Scientist: The target is a glyoxalase from Arcicella: MNRETDIKNIRPILTFEIEAEGELEKFQNEVLRPILKLQHELLKQIFKTYCDKRKGTFYKLSDKDKLIYIDQAVRKDMKFKHYLEGIITGVFTLEEYQNFLKNEEELTKRMVNLLVQRLQSGV

The starting minibinder is: NPADGMSAGELFEEIFELLYENGISAAEFFEANPDILESDNYDYIMRRLYPAVLRLIERLAAQQ

Here is the predicted structure of the unmutated complex.
Amino acid sequence: MNRETDIKNIRPILTFEIEAEGELEKFQNEVLRPILKLQHELLKQIFKTYCDKRKGTFYKLSDKDKLIYIDQAVRKDMKFKHYLEGIITGVFTLEEYQNFLKNEEELTKRMVNLLVQRLQSGV
Amino acid sequence: NPADGMSAGELFEEIFELLYENGISAAEFFEANPDILESDNYDYIMRRLYPAVLRLIERLAAQQ
Repeated sequence: MNRETDIKNIRPILTFEIEAEGELEKFQNEVLRPILKLQHELLKQIFKTYCDKRKGTFYKLSDKDKLIYIDQAVRKDMKFKHYLEGIITGVFTLEEYQNFLKNEEELTKRMVNLLVQRLQSGV
Repeated sequence: NPADGMSAGELFEEIFELLYENGISAAEFFEANPDILESDNYDYIMRRLYPAVLRLIERLAAQQ
């Protein structure tokens, strides 16, 4: 088994209509978005478990308030946020992790925004 | 403090339930409390937002 090759092979290949405008957008499009798509069904189950371990208030909310609930849970509950970040970074190659570290603060913000958007898409 | 004895997670759920039960937009409520949301401390945020939602409900009830 070659982890680096196998990890790249399980991720979807995405095409974009507009060329990336720099290293941050390139990393987002070539690394973050494919991994988020790969992990989509797992992320849905993780969020369901998060809600089920609570009172299940999420399920009775309006669609608009469900979006706000997701946003606040992912951004403000640091344990949950860090858990989700690990789900994404765990699928990086070692080279991708080193590239991530070069712009860690900015790429983490992009990752969190994409996680929120991905979970909100199921509303 | 009405939040005493509740975890941050319990407060989070109760805030959303109260907003739902009273027909209050979550978006509007959070937008009205930007100073609290500047914090990175989840427990602090929830312990400040919970009394805020209770006060809002009281004010709306008084206005009928």

Colleague: Every structure and outcome we discuss is computed, not measured.

Scientist: Does changing the binder's glutamate 14 and tyrosine 20 to glutamine weaken the interaction?

Colleague: Yes, predicted binding weakens sharply. Gln14 trades a salt bridge with target Lys55 for a hydrogen bond, while Gln20 still touches target Lys60 and adds Leu61. The lost charge may matter, but either change could be responsible.

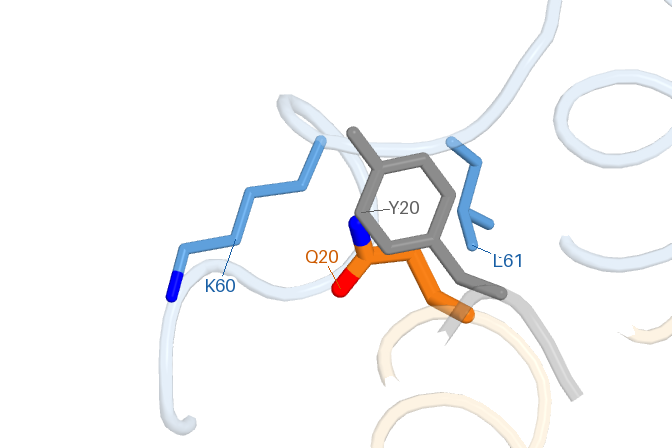
Tyrosine 20 to glutamine, with the old side chain gray, the new one orange, and target Lys60 and Leu61 blue. Only one of the repeated predictions is pictured each time, with dashes for its possible hydrogen bonds; a bond that most other predictions lack is treated as absent in the text.

Scientist: Can I order glutamate 13 to lysine with tyrosine 42 to histidine without losing binding?

Colleague: No, binding is expected to drop steeply, and no reliable placement emerges. Glu13 lay against target Arg54 and hydrogen-bonded to Tyr69, while Tyr42 touched target Lys76 and Asp77. Lysine may be repelled by that arginine.

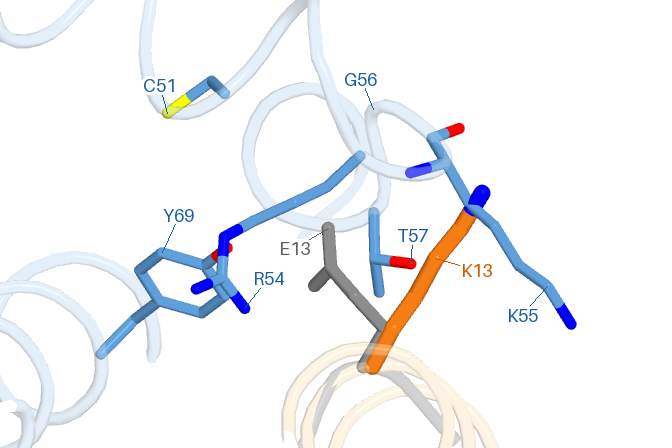
Glutamate 13 to lysine, overlaid on the earlier pose near target Arg54 and Tyr69.

Scientist: Is glutamate 13 to glutamine an upgrade or a downgrade?

Colleague: A large predicted downgrade, again with an uncertain pose. Glutamine is similar in size but neutral, which suggests the negative charge matters beside target Arg54.

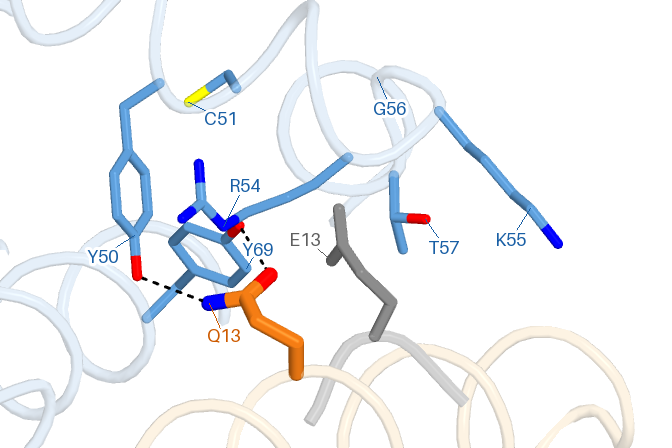
Glutamate 13 to glutamine, with target Arg54, Lys55 and Tyr69.

Scientist: Does phenylalanine 16 to isoleucine with aspartate 40 to tyrosine weaken binding?

Colleague: Yes, greatly, in the prediction. Phe16 rested against target Leu61, Ile68 and Tyr69, whereas isoleucine reaches only Leu61. Binder loop position 40 goes from grazing target Met78 to contacting Gln72, Lys76 and Asp77, apparently without making up for the lost hydrophobic packing.

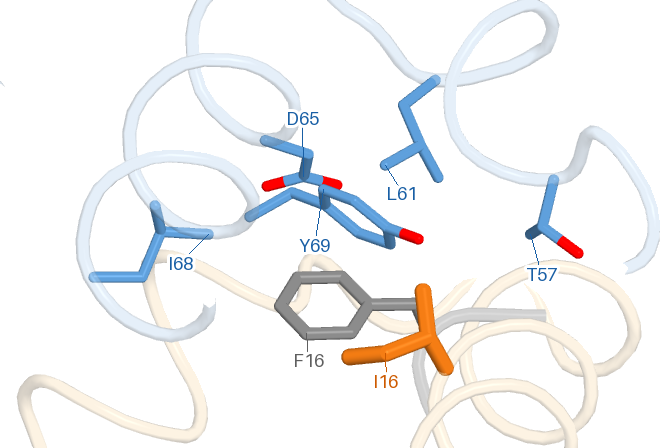
Phenylalanine 16 to isoleucine, with target Leu61, Ile68 and Tyr69.

Scientist: Can I safely order leucine 37 to glutamate?

Colleague: No, modelled binding falls a long way. Leu37, in the third helix, made a backbone hydrogen bond to target Lys76. Glutamate holds no lasting contact despite its complementary charge, and binder Ile45 loses that lysine too. Leucine may help position this segment.

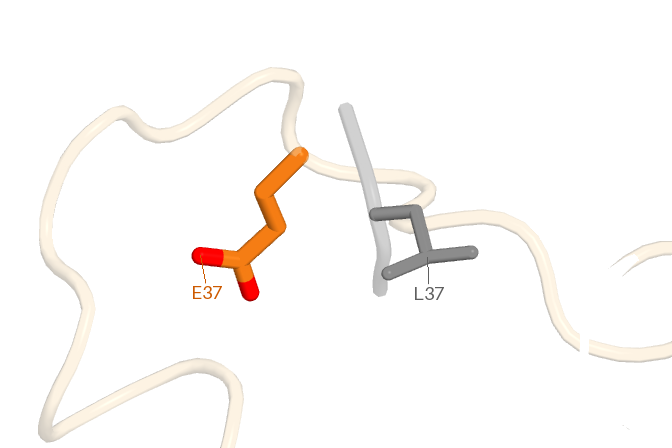
Leucine 37 to glutamate, with the old binder overlaid on the new pose.

Scientist: Is isoleucine 45 to arginine a step up or down?

Colleague: A predicted step down. Ile45, in the fourth helix, leaned on target Lys76, and arginine finds no stable partner, perhaps because both side chains are positive.

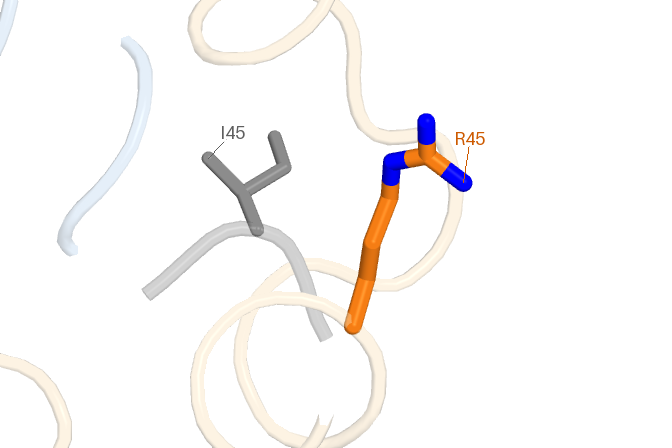
Isoleucine 45 to arginine, with the old binder overlaid on the new pose.

Scientist: Does alanine 8 to glycine loosen the interaction?

Colleague: Yes, the computed loss is large. Neither residue steadily touches the target, so direct contacts don't explain it. Glycine may destabilize the first helix, where binder Gly9 loses its backbone hydrogen bond to target Arg54.

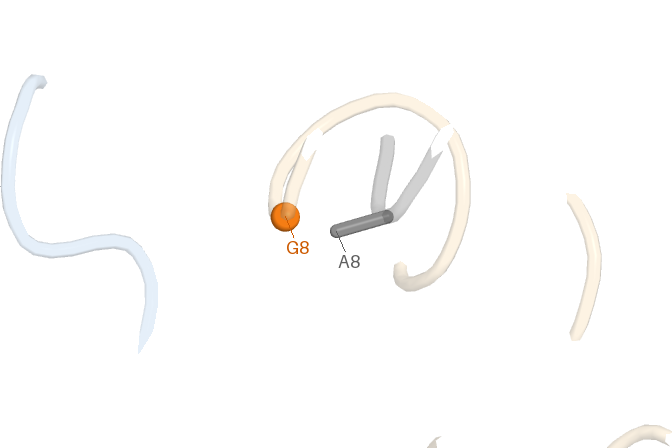
Alanine 8 to glycine in the binder.

Scientist: Can I order tyrosine 20 to alanine with phenylalanine 30 to tyrosine without worrying?

Colleague: Yes, binding is predicted to improve greatly, so this replaces the starting design as the current lead. Ala20 gives up target Lys60 and only brushes Leu61. Tyr30, in the second helix, keeps the ring's contacts with target Ile68 and Gln72, and binder Glu17 gains a salt bridge to target Lys55. Trimming position 20 might free Glu17, or the added hydroxyl might suit a partly polar surface, but this round cannot separate the two changes.

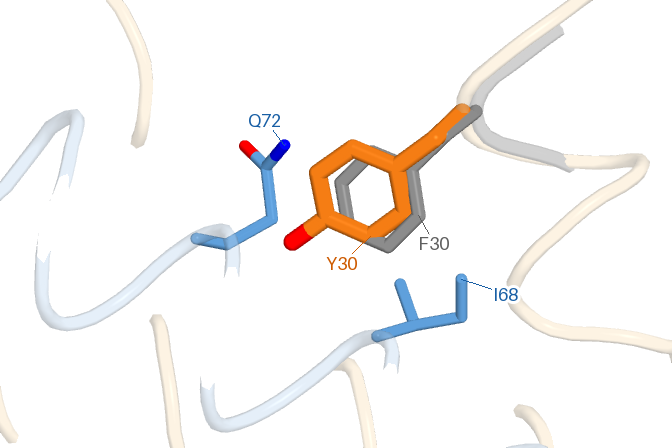
Phenylalanine 30 to tyrosine, with target Ile68 and Gln72.

Scientist: From that lead, is alanine 26 to valine with tyrosine 30 back to phenylalanine an upgrade or a downgrade?

Colleague: A large downgrade, as modelled. Valine still touches target Asp65 and Ile68 but loses alanine's backbone hydrogen bond to Asp65, and binder Ala27 leaves Ile68. Branching may hinder close approach. Phe30 keeps the same partners, though that reversal could also contribute.

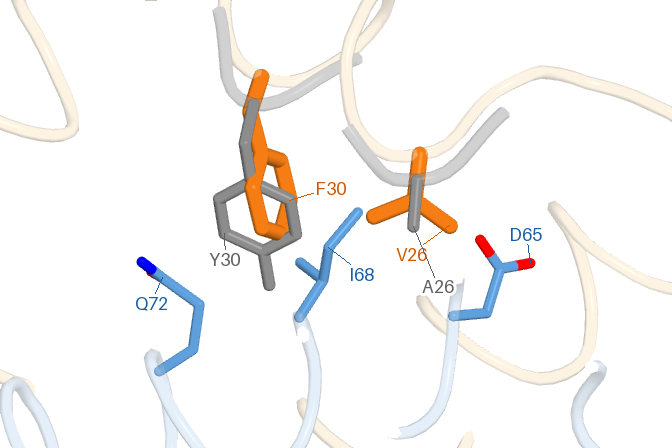
Alanine 26 to valine and tyrosine 30 to phenylalanine, with target Asp65, Ile68 and Gln72.

Scientist: Does alanine 26 to tyrosine, again with tyrosine 30 to phenylalanine, weaken binding?

Colleague: Yes, predicted binding is far weaker, with no convincing arrangement. A ring probably cannot fit where alanine nestled against target Asp65 and Ile68, although the change at position 30 again clouds the cause.

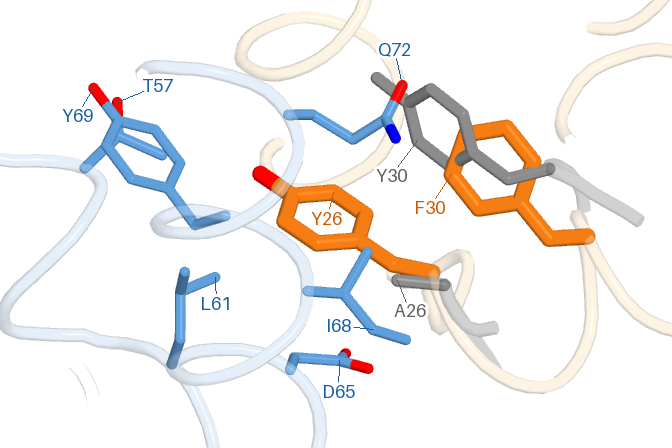
Alanine 26 to tyrosine and tyrosine 30 to phenylalanine, with target Asp65, Ile68 and Gln72.

Scientist: Can I order phenylalanine 12 to valine and keep binding?

Colleague: No, a large drop is expected. The ring lay across target Tyr69, Gln72 and Ala73, while valine meets Gln72 and Lys76. Binder Ala26 and Ala27 also lose target Ile68, suggesting the ring helps seat both helices.

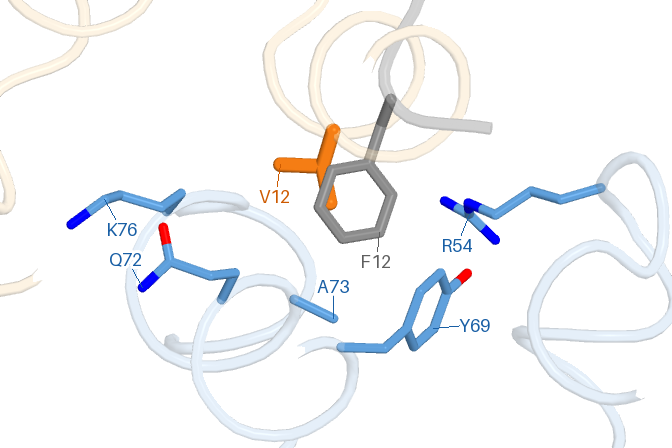
Phenylalanine 12 to valine, with target Tyr69, Gln72, Ala73 and Lys76.

Scientist: Is phenylalanine 16 to arginine with glutamate 17 to aspartate better or worse?

Colleague: Far worse in the prediction, with no dependable pose. Arginine brings charge to the hydrophobic patch of target Leu61, Ile68 and Tyr69, and aspartate may be too short for Glu17's salt bridge to target Lys55. Either could hurt.

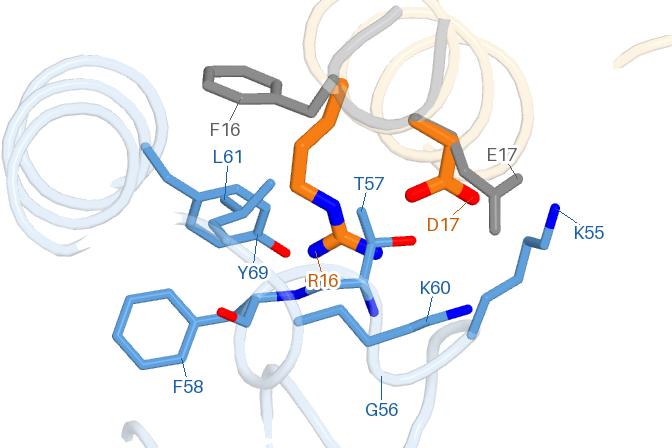
Phenylalanine 16 to arginine and glutamate 17 to aspartate, overlaid on the earlier pose near target Lys55, Leu61 and Tyr69.

Scientist: Does isoleucine 45 to arginine weaken the current lead?

Colleague: Yes, the predicted loss is large this time, and the binder's placement becomes uncertain. That again fits an unwelcome positive charge where isoleucine met target Lys76.

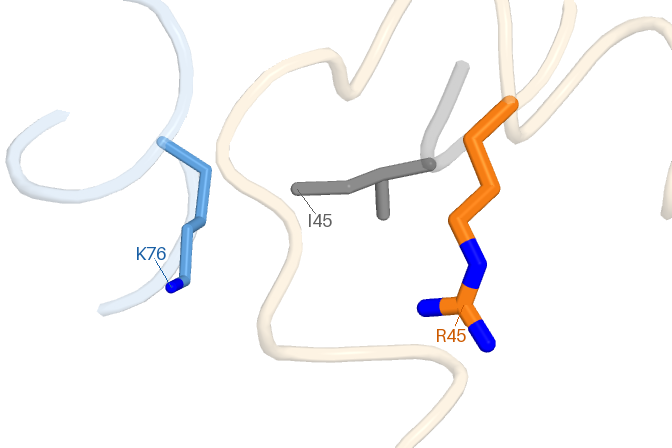
Isoleucine 45 to arginine, overlaid on the earlier pose beside target Lys76.

Scientist: Can I safely order tyrosine 42 to histidine with isoleucine 45 to glutamate?

Colleague: No, computed binding drops sharply. His42 keeps target Lys76 and Asp77, and Glu45 replaces nonpolar contact with a salt bridge to Lys76. Elsewhere, binder Gly9 loses its hydrogen bond to target Arg54, and binder Ala26 leaves target Ile68. The ion pair may be a poor substitute for packing, or histidine may be at fault.

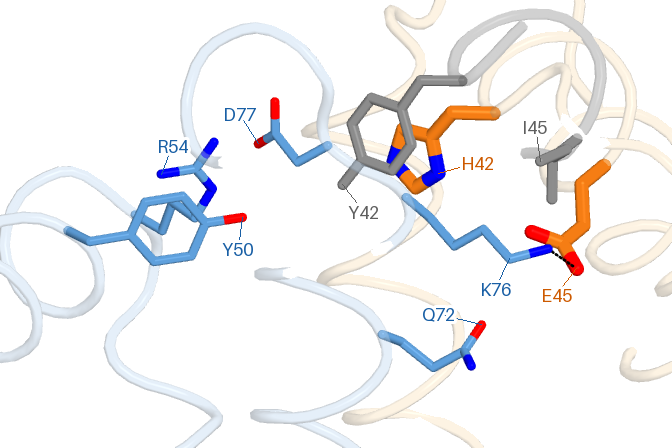
Tyrosine 42 to histidine and isoleucine 45 to glutamate, with target Lys76 and Asp77.

Scientist: Is glycine 9 to aspartate an upgrade or a downgrade?

Colleague: A predicted upgrade, and it becomes the current lead. Asp9, in the first helix, keeps the backbone hydrogen bond to target Arg54 and adds packing and a salt bridge there. That seems to outweigh the like charge of nearby target Asp77.

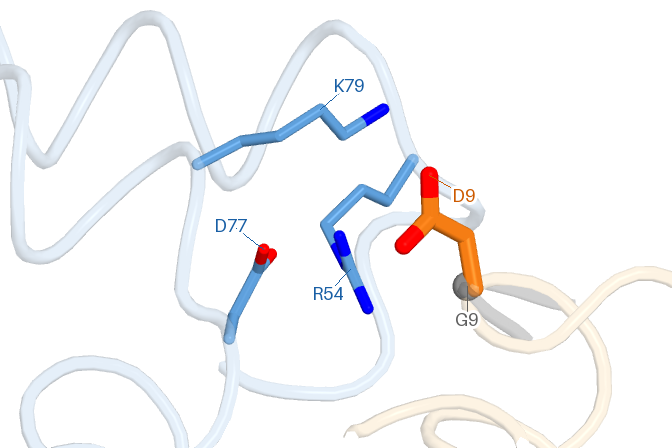
Glycine 9 to aspartate, with target Arg54, Asp77 and Lys79.

Scientist: Does phenylalanine 12 to tryptophan with alanine 27 to tyrosine weaken the interaction?

Colleague: Yes, severely, as modelled, leaving no trustworthy pose. Phe12 fitted against target Tyr69, Gln72 and Ala73, and Ala27 against target Ile68. Either larger side chain could crowd the interface.

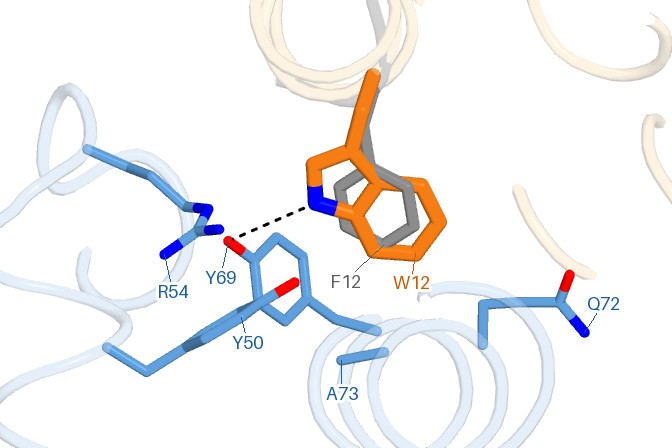
Phenylalanine 12 to tryptophan, with target Tyr69, Gln72 and Ala73.

Scientist: Can I order glutamate 13 to aspartate with leucine 37 to phenylalanine without losing binding?

Colleague: No, expected binding is much poorer. Asp13 retains the salt bridge to target Arg54 and the hydrogen bond to Tyr69, but loses hydrogen bonds to Thr57 and the Lys55 backbone, probably for lack of reach. Phe37 loses leucine's hold on target Lys76, so both changes are suspects.

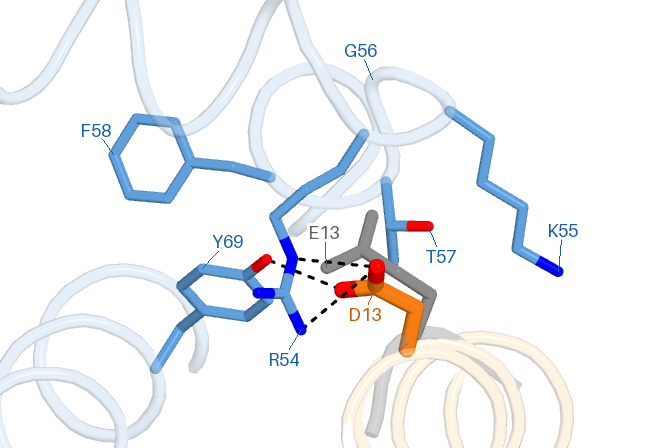
Glutamate 13 to aspartate, with target Arg54, Lys55, Thr57 and Tyr69.

Scientist: Which design comes out best?

Colleague: The one carrying glycine 9 to aspartate, tyrosine 20 to alanine and phenylalanine 30 to tyrosine. It has a confidently modelled interface and is predicted to bind far better than the start: NPADGMSADELFEEIFELLAENGISAAEFYEANPDILESDNYDYIMRRLYPAVLRLIERLAAQQ

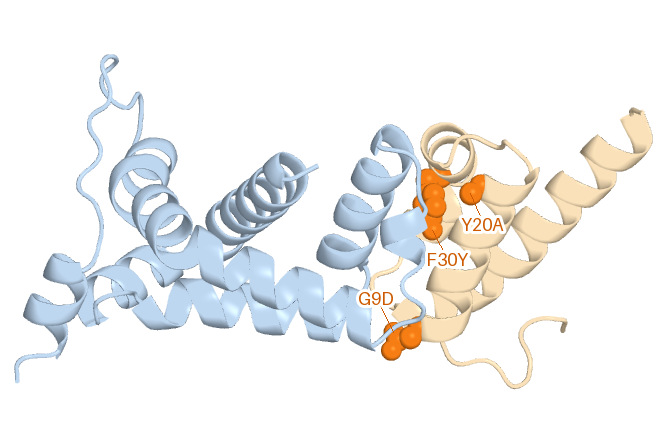
The final complex, with the target pale blue, the binder pale orange and the changed side chains as orange spheres.

Scientist: So what does this target want from a binder?

Colleague: The predictions favor acidic residues on the first helix facing target Arg54 and Lys55: Asp9, Glu14, Glu17 and especially Glu13. Beside them, they favor phenylalanines at 12 and 16, covering the target surface around Tyr69.

On the second helix, they favor small alanines at 26 and 27 against target Ile68, plus Tyr30, which is supported only together with Ala20. Around target Lys76, they favor nonpolar Leu37 and Ile45 alongside aromatic Tyr42.

They argue against removing the charge at binder position 13, shrinking 12, putting glycine at 8, glutamate at 37 or arginine at 45. Less certainly, because those changes come in pairs, they also discourage replacing Phe16, shortening Glu13 or adding bulk at 12, 26 or 27.